The target is a lipocalin-like domain-containing protein from Emticicia.

Target sequence: MKKILIVLTLVAFVFACRDKTEEPMNASAKILTANYWKLDRYTDPTGRTLGQNEVGSQAQAIFSLDFEFRADNITRGRDRASKQILNAGTWYLKNDDKVLDIQITGFGGEFKVLQLSNNKLILQAENNKFIAASSTINLELVPSL

Starting minibinder sequence: QSIDELYDEFLRRRKQPEAIKLAEELLELAEEAVEETPPEKGPFARRSYYINIYKTAKKYIKEYYANQ

Predicted complex (target, then binder):
């Protein structure tokens, strides 16, 4: 009871120690975790830029977010202007880094990693109801400076 | 500790049964935060984020006690 500060400190300290996901990351994870990422454009599988009426009605809201992929496997979407956290979840690279599994309530799923470099991240969504149901759409992201 | 930091910690530990106390605290804080936050437009708004936290915590709690 009077130890509420100690309990909060212990909880935070334990959780901070669990943040020691300092175990070696593979090269893809290092690239993902090195930057905030922002959506540059939606494209179809041929690389054609898609317009507002070709994606889900709420998918345009992703353009305003900066995405963070943390070494402790937490991912956050925050508003670029206000810096407020607007979504959070977990991420994992799977299938030899060919799949990025993003688990965020209301948005997320498994995305194929078509390109991942220091200056470009291309994720392919298939049948993602938030992005475009019954369609295959690429999310092309760039570092958010 | 803010609700944002507490939620991060819950997400880190959600595969462990020890996260139940975090989930229960998050449920109460998120419910209060939803009540105190006016609605905003769009799928990425602070109120929607709190609703997502509430639903996630509630699901964890339900599954935790179902497995007792």
């Amino acid at each position: 009871m009077k130890k509420i500060l100690i309990v909060l400190t212990l909880v935070a300290f334990v959780f901070a120690c669990r943040d020691k996901t300092e175990e070696p990351m593979n090269a893809s994870a290092k690239i993902l975790t090195a930057n905030y990422w922002k959506l540059d454009r939606y494209t179809d599988p041929t690389g054609r830029t898609l317009g507002q009426n070709e994606v889900g009605s709420q998918a345009q809201a992703i353009f305003s977010l900066d995405f963070e992929f943390r070494a402790d496997n937490i991912t956050r979407g925050r508003d670029r202007a206000s810096k407020q956290i607007l979504n959070a979840g977990t991420w994992y690279l799977k299938n030899d880094d060919k799949v990025l599994d993003i688990q965020i309530t209301g948005f997320g799923g498994e995305f194929k990693v078509l390109q991942l470099s220091n200056n470009k991240l291309i994720l392919q969504a298939e049948n993602n109801k938030f992005i475009a149901a019954s369609s295959t759409i690429n999310l092309e992201l760039v570092p958010s400076l | 500790q803010s609700i944002d930091e507490l939620y991060d910690e819950f997400l880190r530990r959600r595969k462990q049964p020890e996260a139940i106390k975090l989930a229960e605290e998050l449920l109460e804080l998120a419910e209060e935060a939803v009540e105190e936050t006016p609605p905003e437009k769009g799928p990425f708004a602070r109120r929607s984020y709190y609703i997502n936290i509430y639903k996630t915590a509630k699901k964890y709690i339900k599954e935790y006690y179902a497995n007792q």

Every structure and outcome here is a computed prediction, and none comes from a laboratory measurement.

## Variant 1: position 8

Mutating D to E at position 8 of the binder places the design far above the starting sequence in predicted binding. In the binder's first helix, D8 forms salt bridges with the target's R70 and R76 and lies against its I74. E8, one methylene longer, keeps the R76 bridge and the I74 contact but gives up R70.

The binder also shifts on the target: its D4 leaves target I85, and its R12 is no longer close to the like charge of target R70. The longer acid may let the helix sit more comfortably while still reaching R76, although the contacts alone do not account for so large a gain. This variant becomes the parent, the design on which further mutations are made.

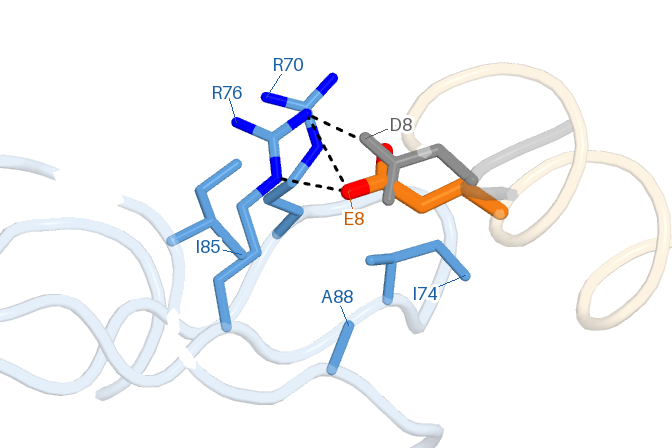
D to E at position 8, near target R70, I74, R76, I85 and A88, with the old side chain in gray, the new one in orange and target residues in blue. Each close-up shows one of several predicted models, with close polar atoms joined by dashes; the description keeps to bonds found in a majority of the models.

## Variant 2: position 45

With A to F at position 45, the binder is predicted to bind far worse than the parent. This loop residue only grazes target L86, whether it is alanine or phenylalanine, so the contacts do not explain the drop. One possibility is that a bulky ring disturbs the loop that presents the binder's neighboring F44 to the target. A45 stays.

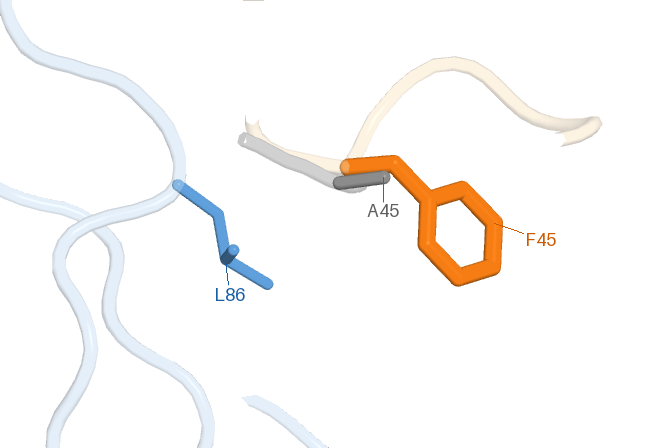
A to F at position 45, beside target L86.

## Variant 3: positions 12, 44 and 49

According to the model, combining R to E at position 12, F to K at position 44 and Y to N at position 49 greatly decreases binding. The variant cannot be placed reliably on the target, so we can only ask what the parent's residues provide.

Binder R12 pairs with target D72 and touches I74, and a glutamate would put acid against acid. Binder F44 nestles among target A61, I62, L65, L86, F107 and F130, a nonpolar pocket ill suited to lysine's charge. Binder Y49, in the third helix, covers target I85 through A88, more surface than asparagine is likely to span. Any of these could be responsible, and none is kept.

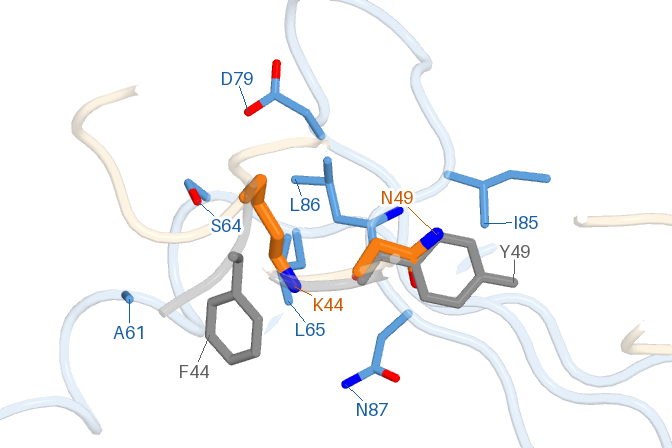
F to K at position 44 and Y to N at position 49, with the variant laid onto the parent's pose near target A61, L65, I85, L86 and N87.

## Variant 4: position 49

If Y to R at position 49 is applied alone, binding is expected to fall sharply. Again the model finds no dependable arrangement of the two proteins. The parent's tyrosine rests on target I85, L86, N87 and A88, a mostly nonpolar stretch running from a loop into a strand. Arginine is large too, but it is flexible and charged, and none of these residues offers it an acidic partner. This suggests that size cannot substitute for a flat, uncharged ring here. The parent is unchanged.

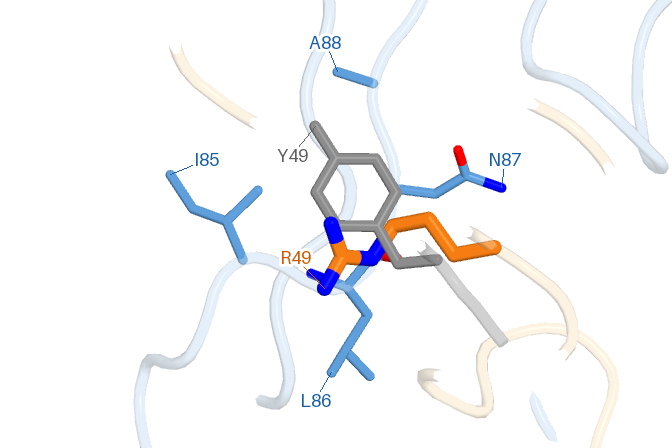
Y to R at position 49, beside target I85, L86, N87 and A88.

## Variant 5: positions 1, 45 and 49

When Q to P at position 1, A to S at position 45 and Y to F at position 49 are introduced together, predicted binding improves. Position 1 has no lasting contact with the target in either form. S45 brushes target L86 just as alanine does, and F49 covers the same I85 to A88 stretch as tyrosine, so the hydroxyl appears dispensable.

The new contact lies elsewhere, a hydrogen bond from binder T56 to target T105. It may contribute to the gain, but we cannot credit any one mutation. All three are carried into the new parent.

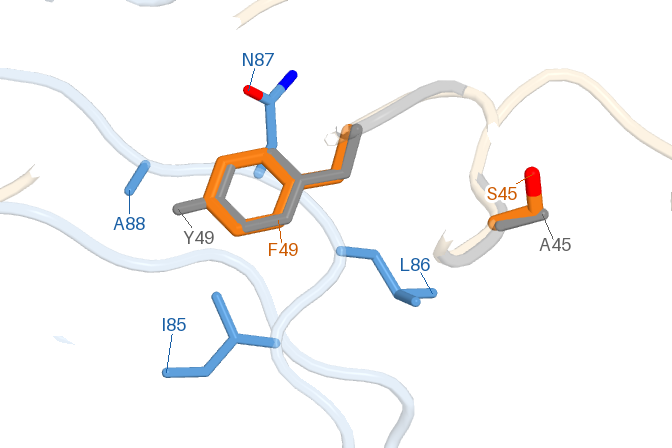
Y to F at position 49 and A to S at position 45, near target I85, L86, N87 and A88.

## Variant 6: positions 7, 45 and 46

Together, Y to V at position 7, S to W at position 45 and R to M at position 46 put predicted binding far below the parent's. No trustworthy pose emerges. In the parent, Y7 reaches target A88, which the shorter valine might not. R46 lies along target Q84 and L86 and hydrogen bonds to the backbone of I85, a bond that methionine's side chain cannot donate. W45 brings a large ring to the position where phenylalanine fares badly. These possible costs cannot be separated, and the variant is dropped.

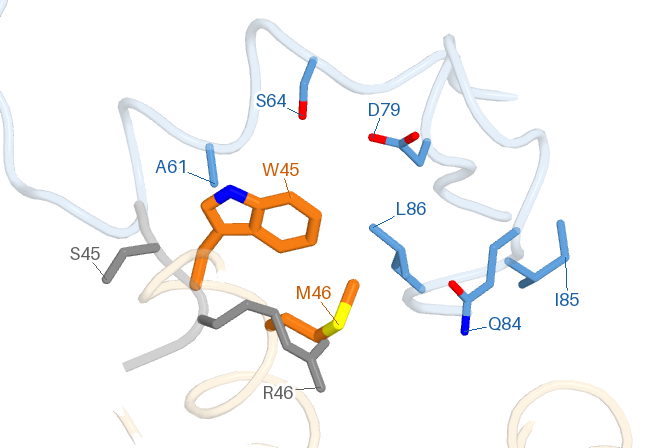
R to M at position 46 and S to W at position 45, near target A61, S64, D79, Q84, I85 and L86.

## Variant 7: positions 8, 11 and 49

A binder carrying E to L at position 8, L to H at position 11 and F to L at position 49 is predicted to bind far worse. L8 still touches target I74 and R76, but without a charge it forms no salt bridge. H11 keeps target I74 and trades G89 for T90. L49 holds on to target I85 and N87 while losing L86 and A88. Binder R12 also comes away from I74, and the hydrogen bond between binder T56 and target T105 disappears.

Leucine is hydrophobic, yet it seems to replace neither the acid's charge nor the ring's breadth. How much each mutation costs remains open, and the parent stands.

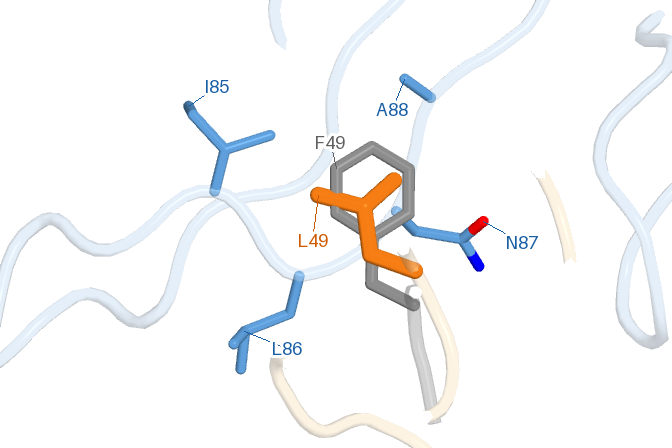
F to L at position 49, beside target I85, L86, N87 and A88.

## Variant 8: positions 15, 34 and 45

In the model, K to E at position 15, V to I at position 34 and S to T at position 45 leave binding about the same. Neither position 15, in a loop, nor position 34, in the second helix, makes steady contact with the target before or after. T45 skims target L86 as serine does. The result fits the idea that position 45 accepts small side chains, and the mutations are not retained.

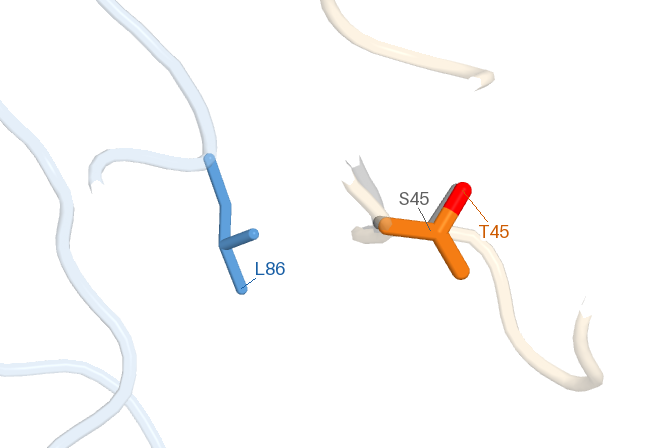
S to T at position 45, beside target L86.

## Variant 9: position 11

If L to H at position 11 is made on its own, predicted binding stays roughly flat. Histidine keeps leucine's contact with target I74 but loses G89, and the binder shifts. Its E8 gains a salt bridge to target R70, while its P43 touches G106 and makes a backbone hydrogen bond to N87. In exchange, binder Y7 leaves target A88, E8 leaves I74, and R12 loses its bridge to D72.

These gains and losses may roughly cancel. The result also points to the mutations at positions 8 and 49 as the likelier causes of the drop in variant 7. The parent keeps L11.

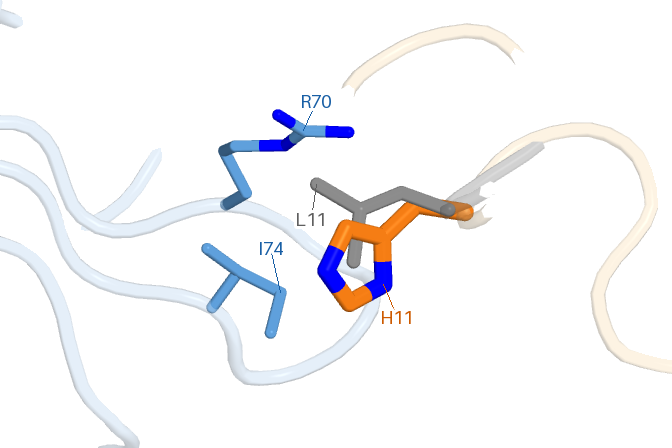
L to H at position 11, with the parent laid onto the new pose near target R70 and I74.

## Variant 10: positions 7, 8 and 12

When Y to L at position 7, E to L at position 8 and R to W at position 12 are combined, predicted binding is greatly weakened. The model cannot settle on a complex. In this parent, Y7 touches target A88, E8 pairs with R76, and R12 pairs with D72 despite again lying near positively charged R70. The mutations remove both salt bridges and offer hydrophobic side chains to a charged patch. That mismatch is a reasonable explanation, though the loss of tyrosine could matter too. None is carried forward.

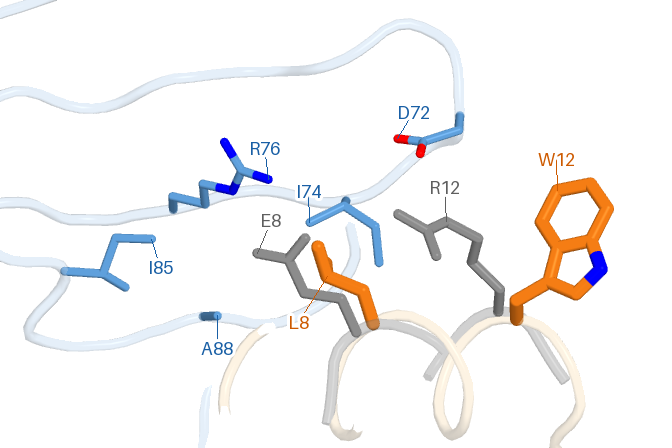
R to W at position 12 and E to L at position 8, with the variant laid onto the parent's pose near target D72, I74 and R76.

## Variant 11: positions 43, 44 and 49

The combination of P to Q at position 43, F to Y at position 44 and F to Y at position 49 falls below the parent in predicted binding. P43 sits against target Q58, A61 and F130, whereas Q43 keeps the first two, loses F130, and touches and hydrogen bonds to S57. Y44 retains target A61, I62, L65 and L86 and hydrogen bonds to the backbone of Q58, but it also loses F130. Y49 keeps the contacts of F49, and binder L11 picks up target A88.

New hydrogen bonds therefore do not guarantee a better design. Polar groups pay a price for leaving water, and here they may not make up for the lost packing against F130. The parent stays.

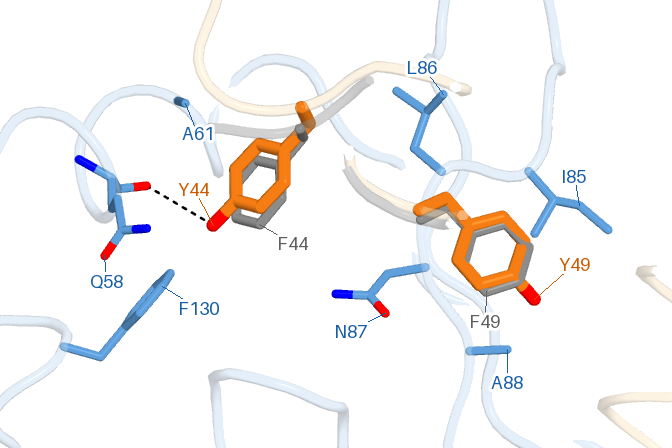
F to Y at positions 44 and 49, near target Q58, A61, I85, L86, N87, A88 and F130.

## Variant 12: position 55

With K to E at position 55, the binder is expected to bind about as well as the parent. This third-helix residue has no persistent target contact as either lysine or glutamate, which probably explains why reversing its charge matters so little. K55 is kept.

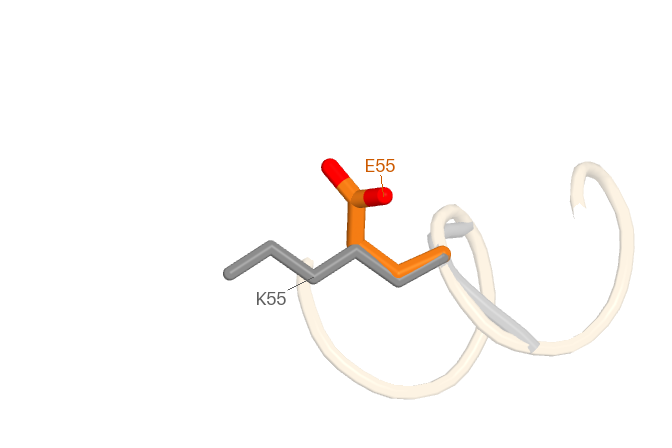
K to E at position 55, with the parent laid onto the new pose and no target residue close enough to be drawn.

## Variant 13: position 44

According to the model, F to S at position 44 greatly decreases binding. Phenylalanine fills the space among target A61, I62, L65, L86 and F130, while serine makes only glancing contact with A61 and L86. The binder's neighboring P43 also loses target Q58 and F130, and a new contact between binder L11 and target A88 does not compensate. Because this is a single mutation, it is good evidence that F44 anchors the loop, probably by burying its ring in the nonpolar pocket. F44 remains.

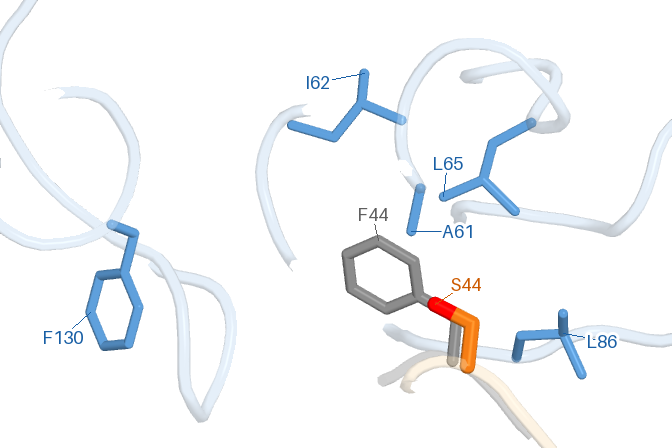
F to S at position 44, among target A61, I62, L65, L86 and F130.

## Variant 14: positions 8, 11 and 44

If E to G at position 8, L to K at position 11 and F to V at position 44 are applied together, predicted binding drops steeply. No reliable pose is found. Glycine removes the acid that pairs with target R76 and tends to destabilize helices. Lysine puts a charge where leucine meets target I74 and G89. Valine is nonpolar but probably too small for the pocket that F44 fills. The blame cannot be divided, and the variant is set aside.

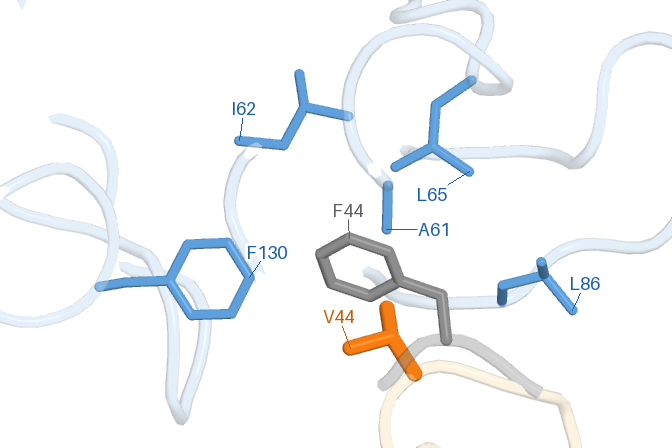
F to V at position 44, with the variant laid onto the parent's pose among target A61, I62, L65, L86 and F130.

## Variant 15: positions 12, 45 and 46

When R to E at position 12, S to L at position 45 and R to L at position 46 enter the parent, modelled binding is much weaker. The binder's placement is again uncertain. E12 might suit target R70, but it could repel D72, the arginine's salt-bridge partner. L45 adds bulk to the loop, and L46 cannot supply a side-chain hydrogen bond to the backbone of target I85. Each concern echoes an earlier variant, but none is isolated here. The parent is retained.

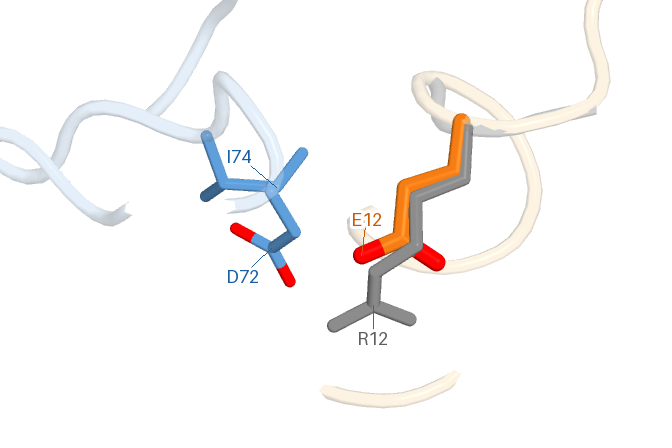
R to E at position 12, with the variant laid onto the parent's pose near target D72 and I74.

## Variant 16: position 49

On its own, F to Y at position 49 leaves the design about level with the parent in predicted binding. Both rings rest on target I85, L86, N87 and A88, so the hydroxyl seems to make little difference. This suggests that the loss in variant 11 comes from position 43, position 44 or both. It also cautions against crediting F49 for the gain in variant 5. The parent keeps F49.

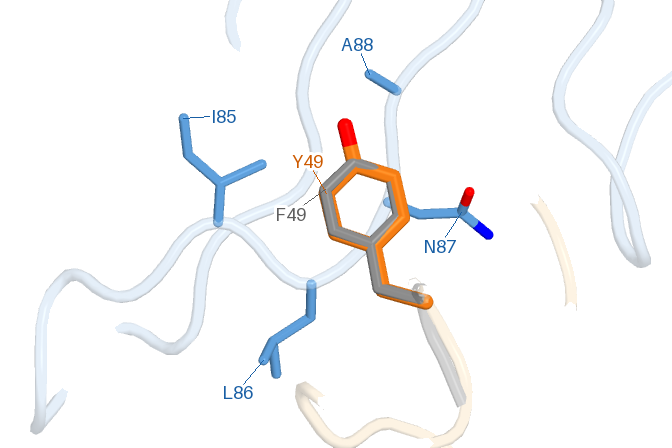
F to Y at position 49, with the parent laid onto the new pose beside target I85, L86, N87 and A88.

## What the predictions favor

The best design overall is variant 5, which differs from the start by P1, E8, S45 and F49. It is predicted to bind far better than the starting binder, and its interface is modelled with confidence.

Final sequence: PSIDELYEEFLRRRKQPEAIKLAEELLELAEEAVEETPPEKGPFSRRSFYINIYKTAKKYIKEYYANQ

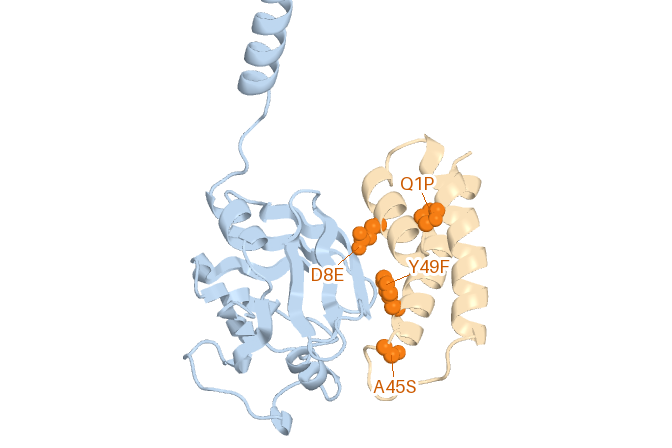
The whole final complex, with the target in pale blue, the binder in pale orange and the side chains that differ from the start as orange spheres.

The predictions favor two aromatic anchors on the binder. Position 44 is best served by phenylalanine, set among target A61, I62, L65, L86 and F130, with P43 packing alongside. Position 49 takes either phenylalanine or tyrosine across target I85 to A88.

In the binder's first helix, they favor glutamate over aspartate at position 8, paired with target R76 and lying against I74. Position 11 accepts leucine or histidine against I74. Y7 on target A88, R12 near D72 and R46 at the I85 backbone are sensible to keep, though they are only ever changed alongside other residues. N52 and T56 complete the interface at target T105.

Position 45 appears to suit a small residue such as alanine, serine or threonine, while positions 15, 34 and 55 tolerate the changes tried. The predictions argue against bulk at position 45, against small or charged replacements for either aromatic anchor, and, more tentatively, against hydrophobic residues in place of the charges at positions 8 and 12.